# Engineering a nanobody against flagellar FliJ

Target, the flagellar FliJ protein of Pseudochelatococcus: MGDRLKKIERVVEVQRQLKRLTEWKLALLRRDEAGLRNAQQQLIGQLNDGSVHHGLFVGAMSRRLSRLSSEEEALRETGKALQARIVDESMRLKRTERLAQNMARDAEAHSERVGLERIVEAGVARKDDSLA

Starting nanobody, numbered sequentially along its chain: QVQLAESGGGLVQPGGSLRLSCSASGGFAGVFSVGWYRQAPGKQRELVASILMSASGGTNYADSVKGRFTISRDNVEKRVYLEMNNLKPEDTAVYYCNADPANVDYWGQGTQVTVSS

A model of the two together, with the target as the first chain:
Amino acid sequence: MGDRLKKIERVVEVQRQLKRLTEWKLALLRRDEAGLRNAQQQLIGQLNDGSVHHGLFVGAMSRRLSRLSSEEEALRETGKALQARIVDESMRLKRTERLAQNMARDAEAHSERVGLERIVEAGVARKDDSLA
Amino acid sequence: QVQLAESGGGLVQPGGSLRLSCSASGGFAGVFSVGWYRQAPGKQRELVASILMSASGGTNYADSVKGRFTISRDNVEKRVYLEMNNLKPEDTAVYYCNADPANVDYWGQGTQVTVSS
Repeated sequence: MGDRLKKIERVVEVQRQLKRLTEWKLALLRRDEAGLRNAQQQLIGQLNDGSVHHGLFVGAMSRRLSRLSSEEEALRETGKALQARIVDESMRLKRTERLAQNMARDAEAHSERVGLERIVEAGVARKDDSLA
Repeated sequence: QVQLAESGGGLVQPGGSLRLSCSASGGFAGVFSVGWYRQAPGKQRELVASILMSASGGTNYADSVKGRFTISRDNVEKRVYLEMNNLKPEDTAVYYCNADPANVDYWGQGTQVTVSS
């Protein structure tokens, strides 16, 4: 019975590590997404300032803006998949943690009952000795 | 769908170095992140290092390998590497490459690393 509890506790630790990894991936994806957004804002600002005087530069900047927008959308979709995975991993982790808690509680209750039975048996033996 | 191949494992003395390599059929197109995991006999598979395939190339390392291991990618050769330095007996394990396109994990068959005197 102690081996089964130790196995469940190991599963809990693995599930925690997987959830932390997915959270790390999402955090860095959000940073990359923000960087793409900032690059787009800077490019729009350059186009609006009129600092670009040649049509060739305007065309190239417009194509770059389109690519940045497409990349940001792709990261947003990946972020939705990672967020859904975090929800699933969190629910799975909570279920496994509750199982481990229940098993630990049952093992403690059993150990206490066995200990009380030994105390009662020892008390009966002492009473018998004292009647002598 | 994605087939991964690891190479570079072997037997090495403590303090030695190895470089693991991971390749994917068709390259890493559509793969969001690549990671190296390891599993010693009787133990759980654990993360060693992970790299994002985005332009930032963000990396993450297990505490036990920080400063000794380096994950990197080569876009020309379409490979991901794990450079392992100052190897210790506790690094002995089968090392697996993992490719994550955010929906389904793909795993290689693993390469054995043994650190023994």

All structures here were modeled, so every effect on binding is a prediction rather than a measurement.

## 1. p.Leu52Met/p.Ala102Asp

In the starting nanobody, the first parent, Leu52 of CDR2 rested against target Trp24 and Leu28, while the backbone of CDR3 Ala102 hydrogen-bonded to target Arg85. The mutant was predicted to bind worse and could not be placed reliably on FliJ. Flexible methionine may have fitted the hydrophobic patch less well, or aspartate may have disturbed CDR3.

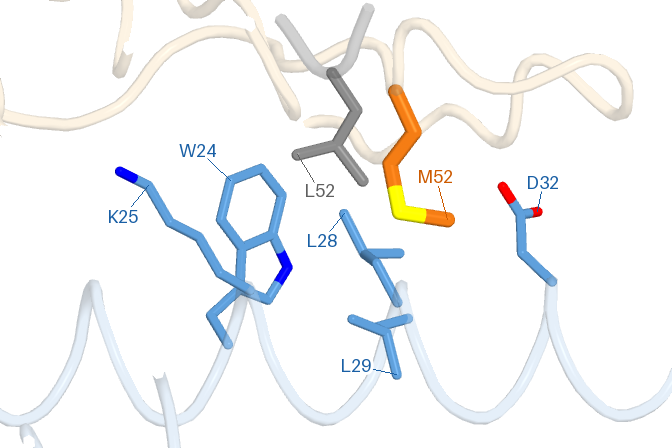
The p.Leu52Met site, with the old side chain gray, the new one orange, and target residues including Trp24 and Leu28 blue. In every panel, a dashed line is a polar contact in that particular model; some don't hold up in repeat predictions, and the text doesn't count them.

## 2. p.Met53Trp/p.Gly58Arg/p.Asp100Glu

In CDR2, Met53 had no stable target contact and Gly58 only grazed target Trp24 and Leu28. Asp100 in CDR3 formed salt bridges with target Lys25 and Arg85. The mutant scored below the parent, with no dependable binding geometry. Glutamate kept the charge but may have been too long, and either bulky CDR2 replacement could also have interfered.

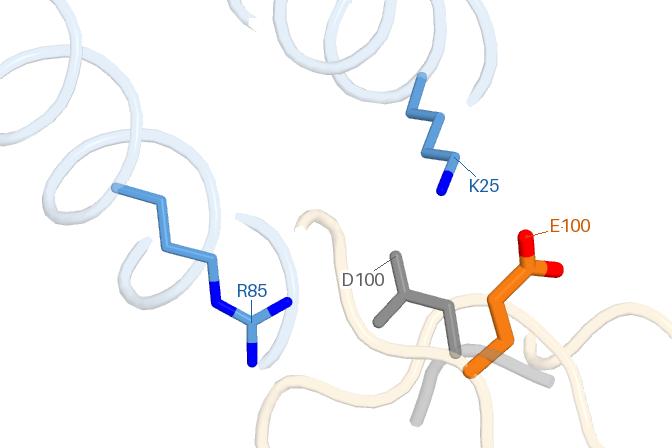
The p.Asp100Glu mutation beside target Lys25 and Arg85.

## 3. p.Asp100Asn

This mutation replaced the CDR3 carboxylate that paired with target Lys25 and Arg85 with a neutral amide. It was predicted to destabilize the complex, and no convincing interface emerged. Because asparagine is nearly the size of aspartate, the result suggested that these two basic residues needed a negatively charged partner.

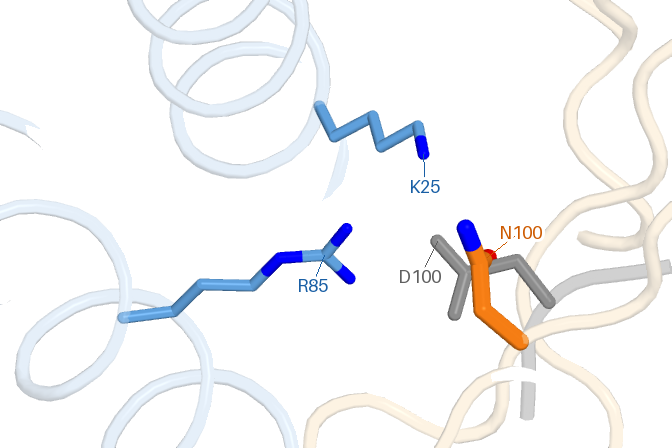
The p.Asp100Asn mutation with target Lys25 and Arg85.

## 4. p.Ser50Arg

Ser50 of CDR2 lay against the ring of target Trp24. Arginine here was expected to hurt binding, and the mutant's contacts remained uncertain. A long, positive side chain probably crowded this position, close to target Leu21 and the like-charged Lys25.

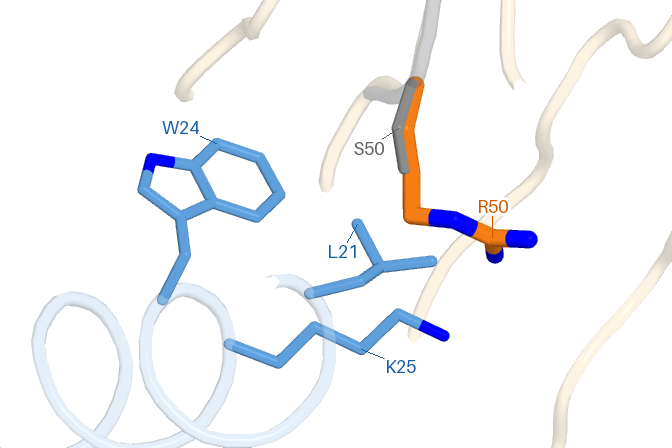
The p.Ser50Arg mutant overlaid on the parent's pose, near target Leu21, Trp24 and Lys25.

## 5. p.Phe32Arg

Phe32 of CDR1 nestled among target Lys25, Leu29, Thr78 and Leu82. The mutant came out behind in the prediction and lacked a well-defined position on FliJ. Exchanging an aromatic ring for a charged group likely sacrificed packing in this largely nonpolar patch.

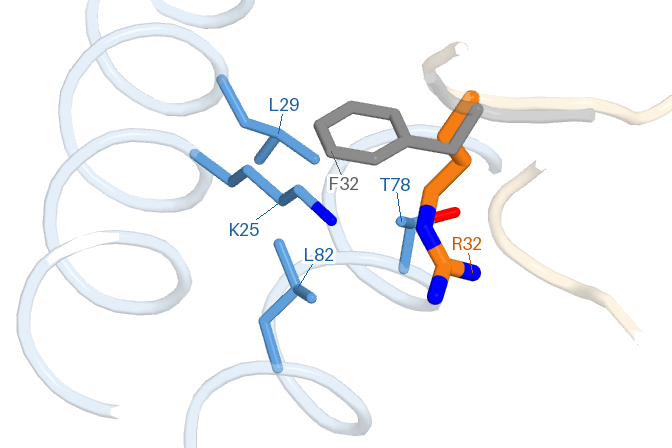
The p.Phe32Arg mutant overlaid on the parent's pose, among target Lys25, Leu29, Thr78 and Leu82.

## 6. p.Ser33Thr/p.Ser54Thr/p.Asp100Lys

Ser33 in CDR1 hydrogen-bonded to target Lys25, Ser54 in CDR2 did so to target Asp32, and CDR3 Asp100 bridged target Lys25 and Arg85. The mutant was predicted to bind worse, leaving the starting nanobody still the parent. No reliable complex was obtained. Repulsion between the new lysine and the basic target pair was a plausible cause, consistent with mutant 3, although the threonines might have contributed.

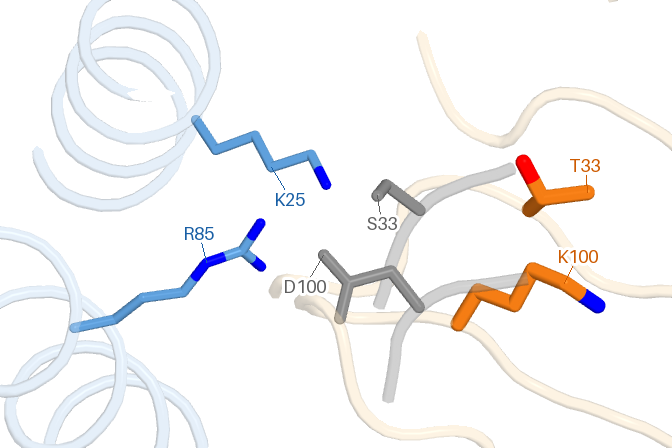
The p.Asp100Lys and p.Ser33Thr mutations near target Lys25 and Arg85.

## 7. p.Leu52Ile

Leu52 of CDR2 contacted target Trp24 and Leu28. With isoleucine in its place, the mutant scored above the parent and replaced it. Ile52 retained both contacts and also reached target Lys25. Branching closer to the backbone may have suited the helix surface while preserving size and hydrophobicity.

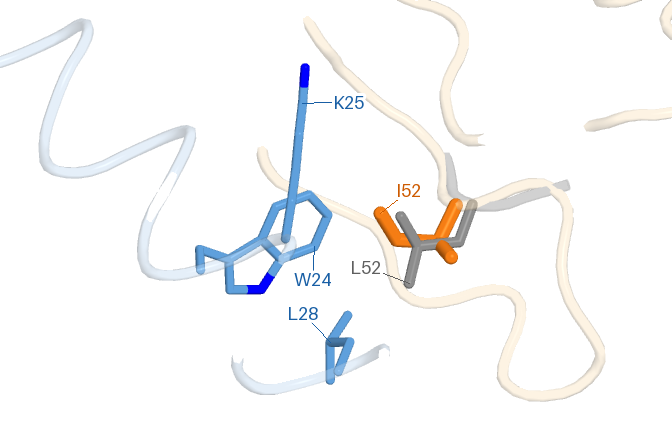
The p.Leu52Ile mutation against target Trp24, Lys25 and Leu28.

## 8. p.Phe32Tyr/p.Gly58Glu

In the new parent, CDR1 Phe32 leaned on target Lys25 and Leu29, and CDR2 Gly58 scarcely reached target Trp24 and Leu28. The mutant was predicted to bind far better, and both mutations were carried forward.

Nanobody Tyr32 packed against target Leu29 and Leu75, and hydrogen-bonded to target Asp32 and the backbone of Leu28 and Leu29. Nanobody Glu58 lay against target Leu28 and formed a salt bridge with Arg31, while nanobody Ser56 lost its hydrogen bond to target Asp32. Both the added hydroxyl and the new charge pair plausibly helped, but their shares could not be separated.

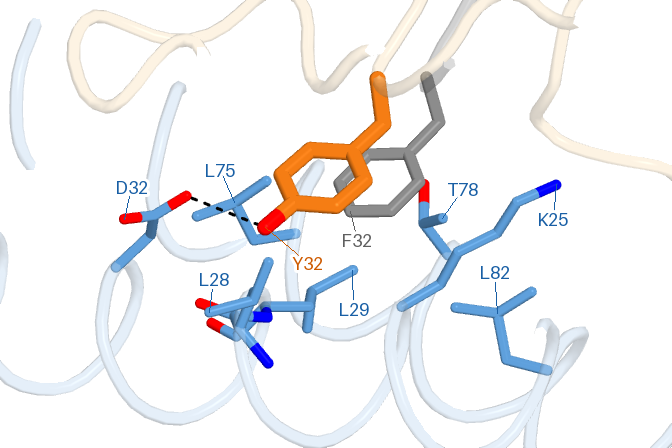
The p.Phe32Tyr mutation among target residues including Leu28, Leu29, Asp32 and Leu75.

## 9. p.Tyr32Arg/p.Ser50Thr

Nanobody Tyr32 engaged target Leu28, Leu29, Asp32 and Leu75, whereas nanobody Ser50 now only brushed target Leu21, Trp24 and Lys25. These mutations were predicted to destabilize the complex severely, and the new contacts could not be assigned. Loss of the aromatic ring was the likeliest explanation, echoing mutant 5, though threonine's effect was not isolated.

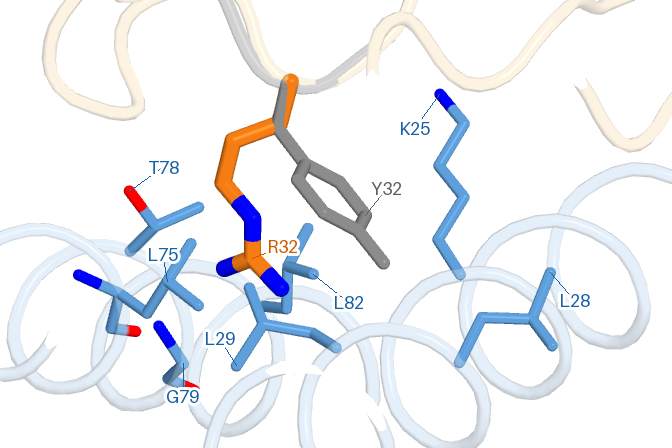
The p.Tyr32Arg site overlaid on the parent's pose, near target Leu28, Leu29 and Leu75.

## 10. p.Tyr32Arg/p.Ser54Gly

Both CDR1 Tyr32 and CDR2 Ser54 hydrogen-bonded to target Asp32, and the tyrosine also packed against target Leu29 and Leu75. The mutant scored far below the parent and had no credible bound orientation. Removing the ring and both hydroxyls may have dismantled this part of the interface, with glycine perhaps loosening CDR2 as well.

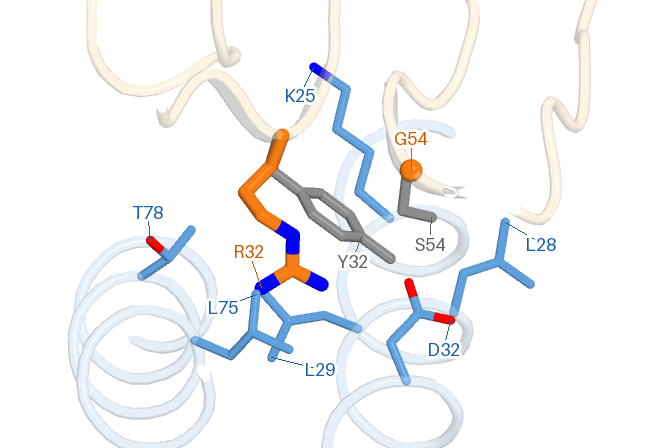
The p.Tyr32Arg/p.Ser54Gly mutant overlaid on the parent's pose, near target Leu29, Asp32 and Leu75.

## 11. p.Ser54Tyr/p.Glu58Arg

Within CDR2, Ser54 hydrogen-bonded to target Asp32, while Glu58 touched target Leu28 and paired with Arg31. The mutant came out far behind in the prediction, its placement unresolved. The new arginine probably repelled target Arg31, and tyrosine may have been too large for the serine's site; either could account for the result.

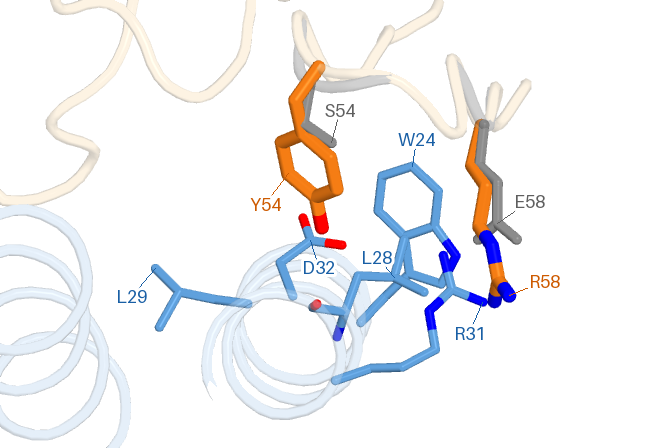
The p.Ser54Tyr/p.Glu58Arg mutant overlaid on the parent's pose, near target Leu28, Arg31 and Asp32.

## 12. p.Ser50Thr/p.Ile52Leu/p.Thr59Pro

All three positions lay in CDR2. Ile52 sat against target Trp24 and Leu28, Ser50 skimmed target Leu21, Trp24 and Lys25, and Thr59 lightly touched target Trp24. The combination was expected to hurt binding greatly, so mutant 8 remained the parent.

Thr50 packed against target Leu21, and Leu52 and Pro59 kept their predecessors' contacts. Elsewhere, nanobody Tyr32 lost its hydrogen bond to the target Leu28 backbone, and framework Leu47 and Asn60 lost their packing against target Leu21. Reversing the mutation of mutant 7 probably cost something, and proline or threonine may have shifted how the nanobody sat.

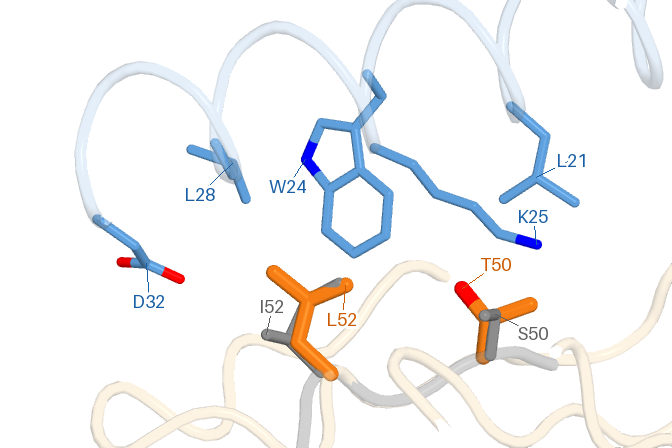
The p.Ile52Leu and p.Ser50Thr mutations near target Leu21, Trp24 and Leu28.

## 13. p.Ala102Gly/p.Asp105Asn

Neither Ala102 nor Asp105, both in CDR3, made a lasting target contact in the parent. The mutant came out ahead in the prediction and became the next parent.

The Gly102 backbone hydrogen-bonded to target Arg85, which nanobody Asn105 just grazed. Nanobody Tyr32 gained packing against target Lys25 and Thr78, as did nanobody Ile52 against Lys25. Framework Gln44 and Asn60 lost contact with target Val11 and Leu21, respectively. Glycine's flexibility may have let the loop settle closer, although removing the charge at position 105 could also have mattered.

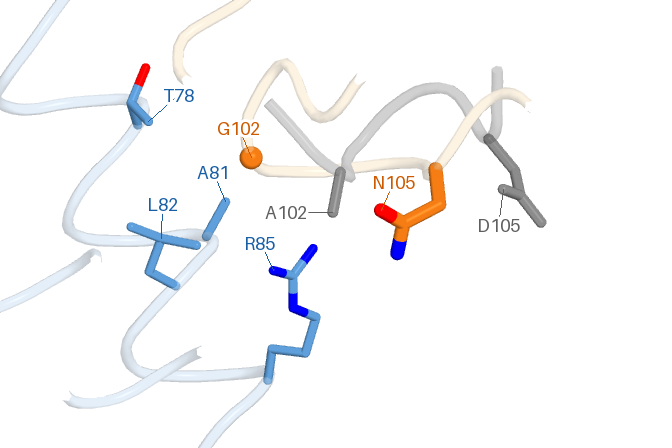
The p.Ala102Gly/p.Asp105Asn mutations near target Thr78, Ala81, Leu82 and Arg85.

## 14. p.Ser54Thr

Ser54 in CDR2 hydrogen-bonded to target Asp32. The threonine mutant scored about level with the parent, which was retained. Thr54 kept the bond and added packing against the same aspartate. Nanobody Tyr32 exchanged its bond to target Asp32 for one to the Lys25 backbone and reached Leu82, while nanobody Glu58 met target Trp24. The conserved hydroxyl apparently sufficed, and the rearrangements brought no net benefit.

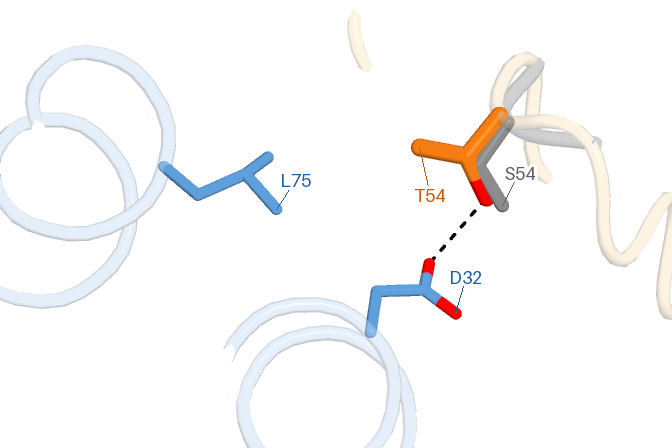
The p.Ser54Thr mutation beside target Asp32 and Leu75.

## 15. p.Ser50Val/p.Ser54Thr/p.Pro101Arg

In CDR2, Ser50 made glancing contact with target Leu21, Trp24 and Lys25, and Ser54 bonded to target Asp32. Pro101 in CDR3 brushed target Thr78. Together the mutations were predicted to stabilize the complex, and all were kept.

Val50 packed against target Trp24, Thr54 preserved the hydrogen bond, and Arg101 stayed marginal to the interface. Nanobody Tyr32 and Glu58 rearranged as in mutant 14, while Ile52 lost its packing against target Lys25 and Leu28. Since p.Ser54Thr alone was neutral, the gain probably involved the other mutations. Valine's nonpolar contact offered the clearer explanation, but a contribution from arginine could not be excluded.

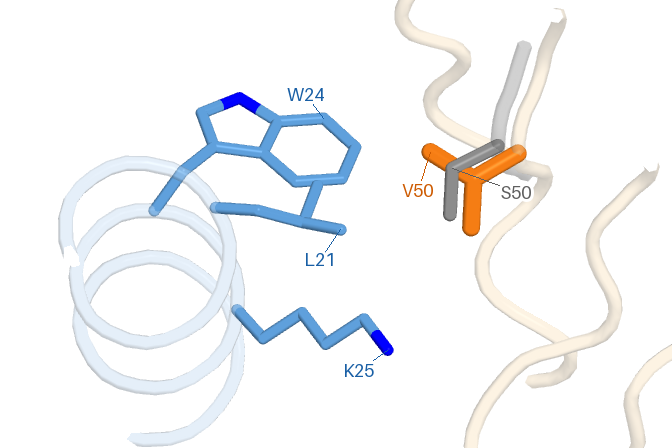
The p.Ser50Val mutation near target Leu21, Trp24 and Lys25.

## The final design and what FliJ favored

Mutant 15 was the best design overall, with a confidently modeled interface, and was predicted to bind far better than the starting nanobody. It carried p.Phe32Tyr/p.Ser50Val/p.Leu52Ile/p.Ser54Thr/p.Gly58Glu/p.Pro101Arg/p.Ala102Gly/p.Asp105Asn.

Final sequence: QVQLAESGGGLVQPGGSLRLSCSASGGFAGVYSVGWYRQAPGKQRELVAVIIMTASGETNYADSVKGRFTISRDNVEKRVYLEMNNLKPEDTAVYYCNADRGNVNYWGQGTQVTVSS

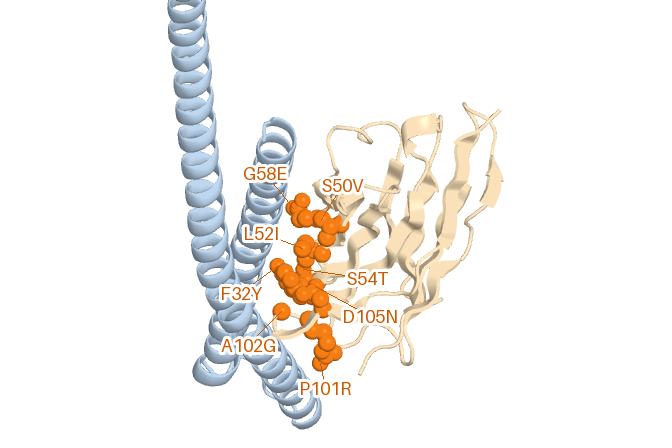
The final complex, with FliJ pale blue, the nanobody pale orange, and side chains that differ from the start as orange spheres.

The predictions favored hydrophobic packing bordered by matched polar groups. Nanobody position 32 suited an aromatic ring, tyrosine in the best designs, against target Lys25, Leu29, Leu75, Thr78 and Leu82. Compact, branched nonpolar residues at nanobody positions 50 and 52 suited target Trp24, while framework Gln44, Leu47 and Asn60 contacted target Val14, Leu21 and Trp24, respectively.

Around this core, the favored designs offered acids to the target's basic residues: Asp100 to Lys25 and Arg85, and Glu58 to Arg31. They also placed small hydroxyl side chains at nanobody positions 33 and 54, facing target Lys25 and Asp32, and a glycine at 102 whose backbone reached target Arg85.

On the nanobody, the predictions disfavored arginine at 32 or 50 and loss of the negative charge at 100. Arginine at 58, tyrosine or glycine at 54, and proline at 59 also warranted caution, although they were tested only alongside other mutations.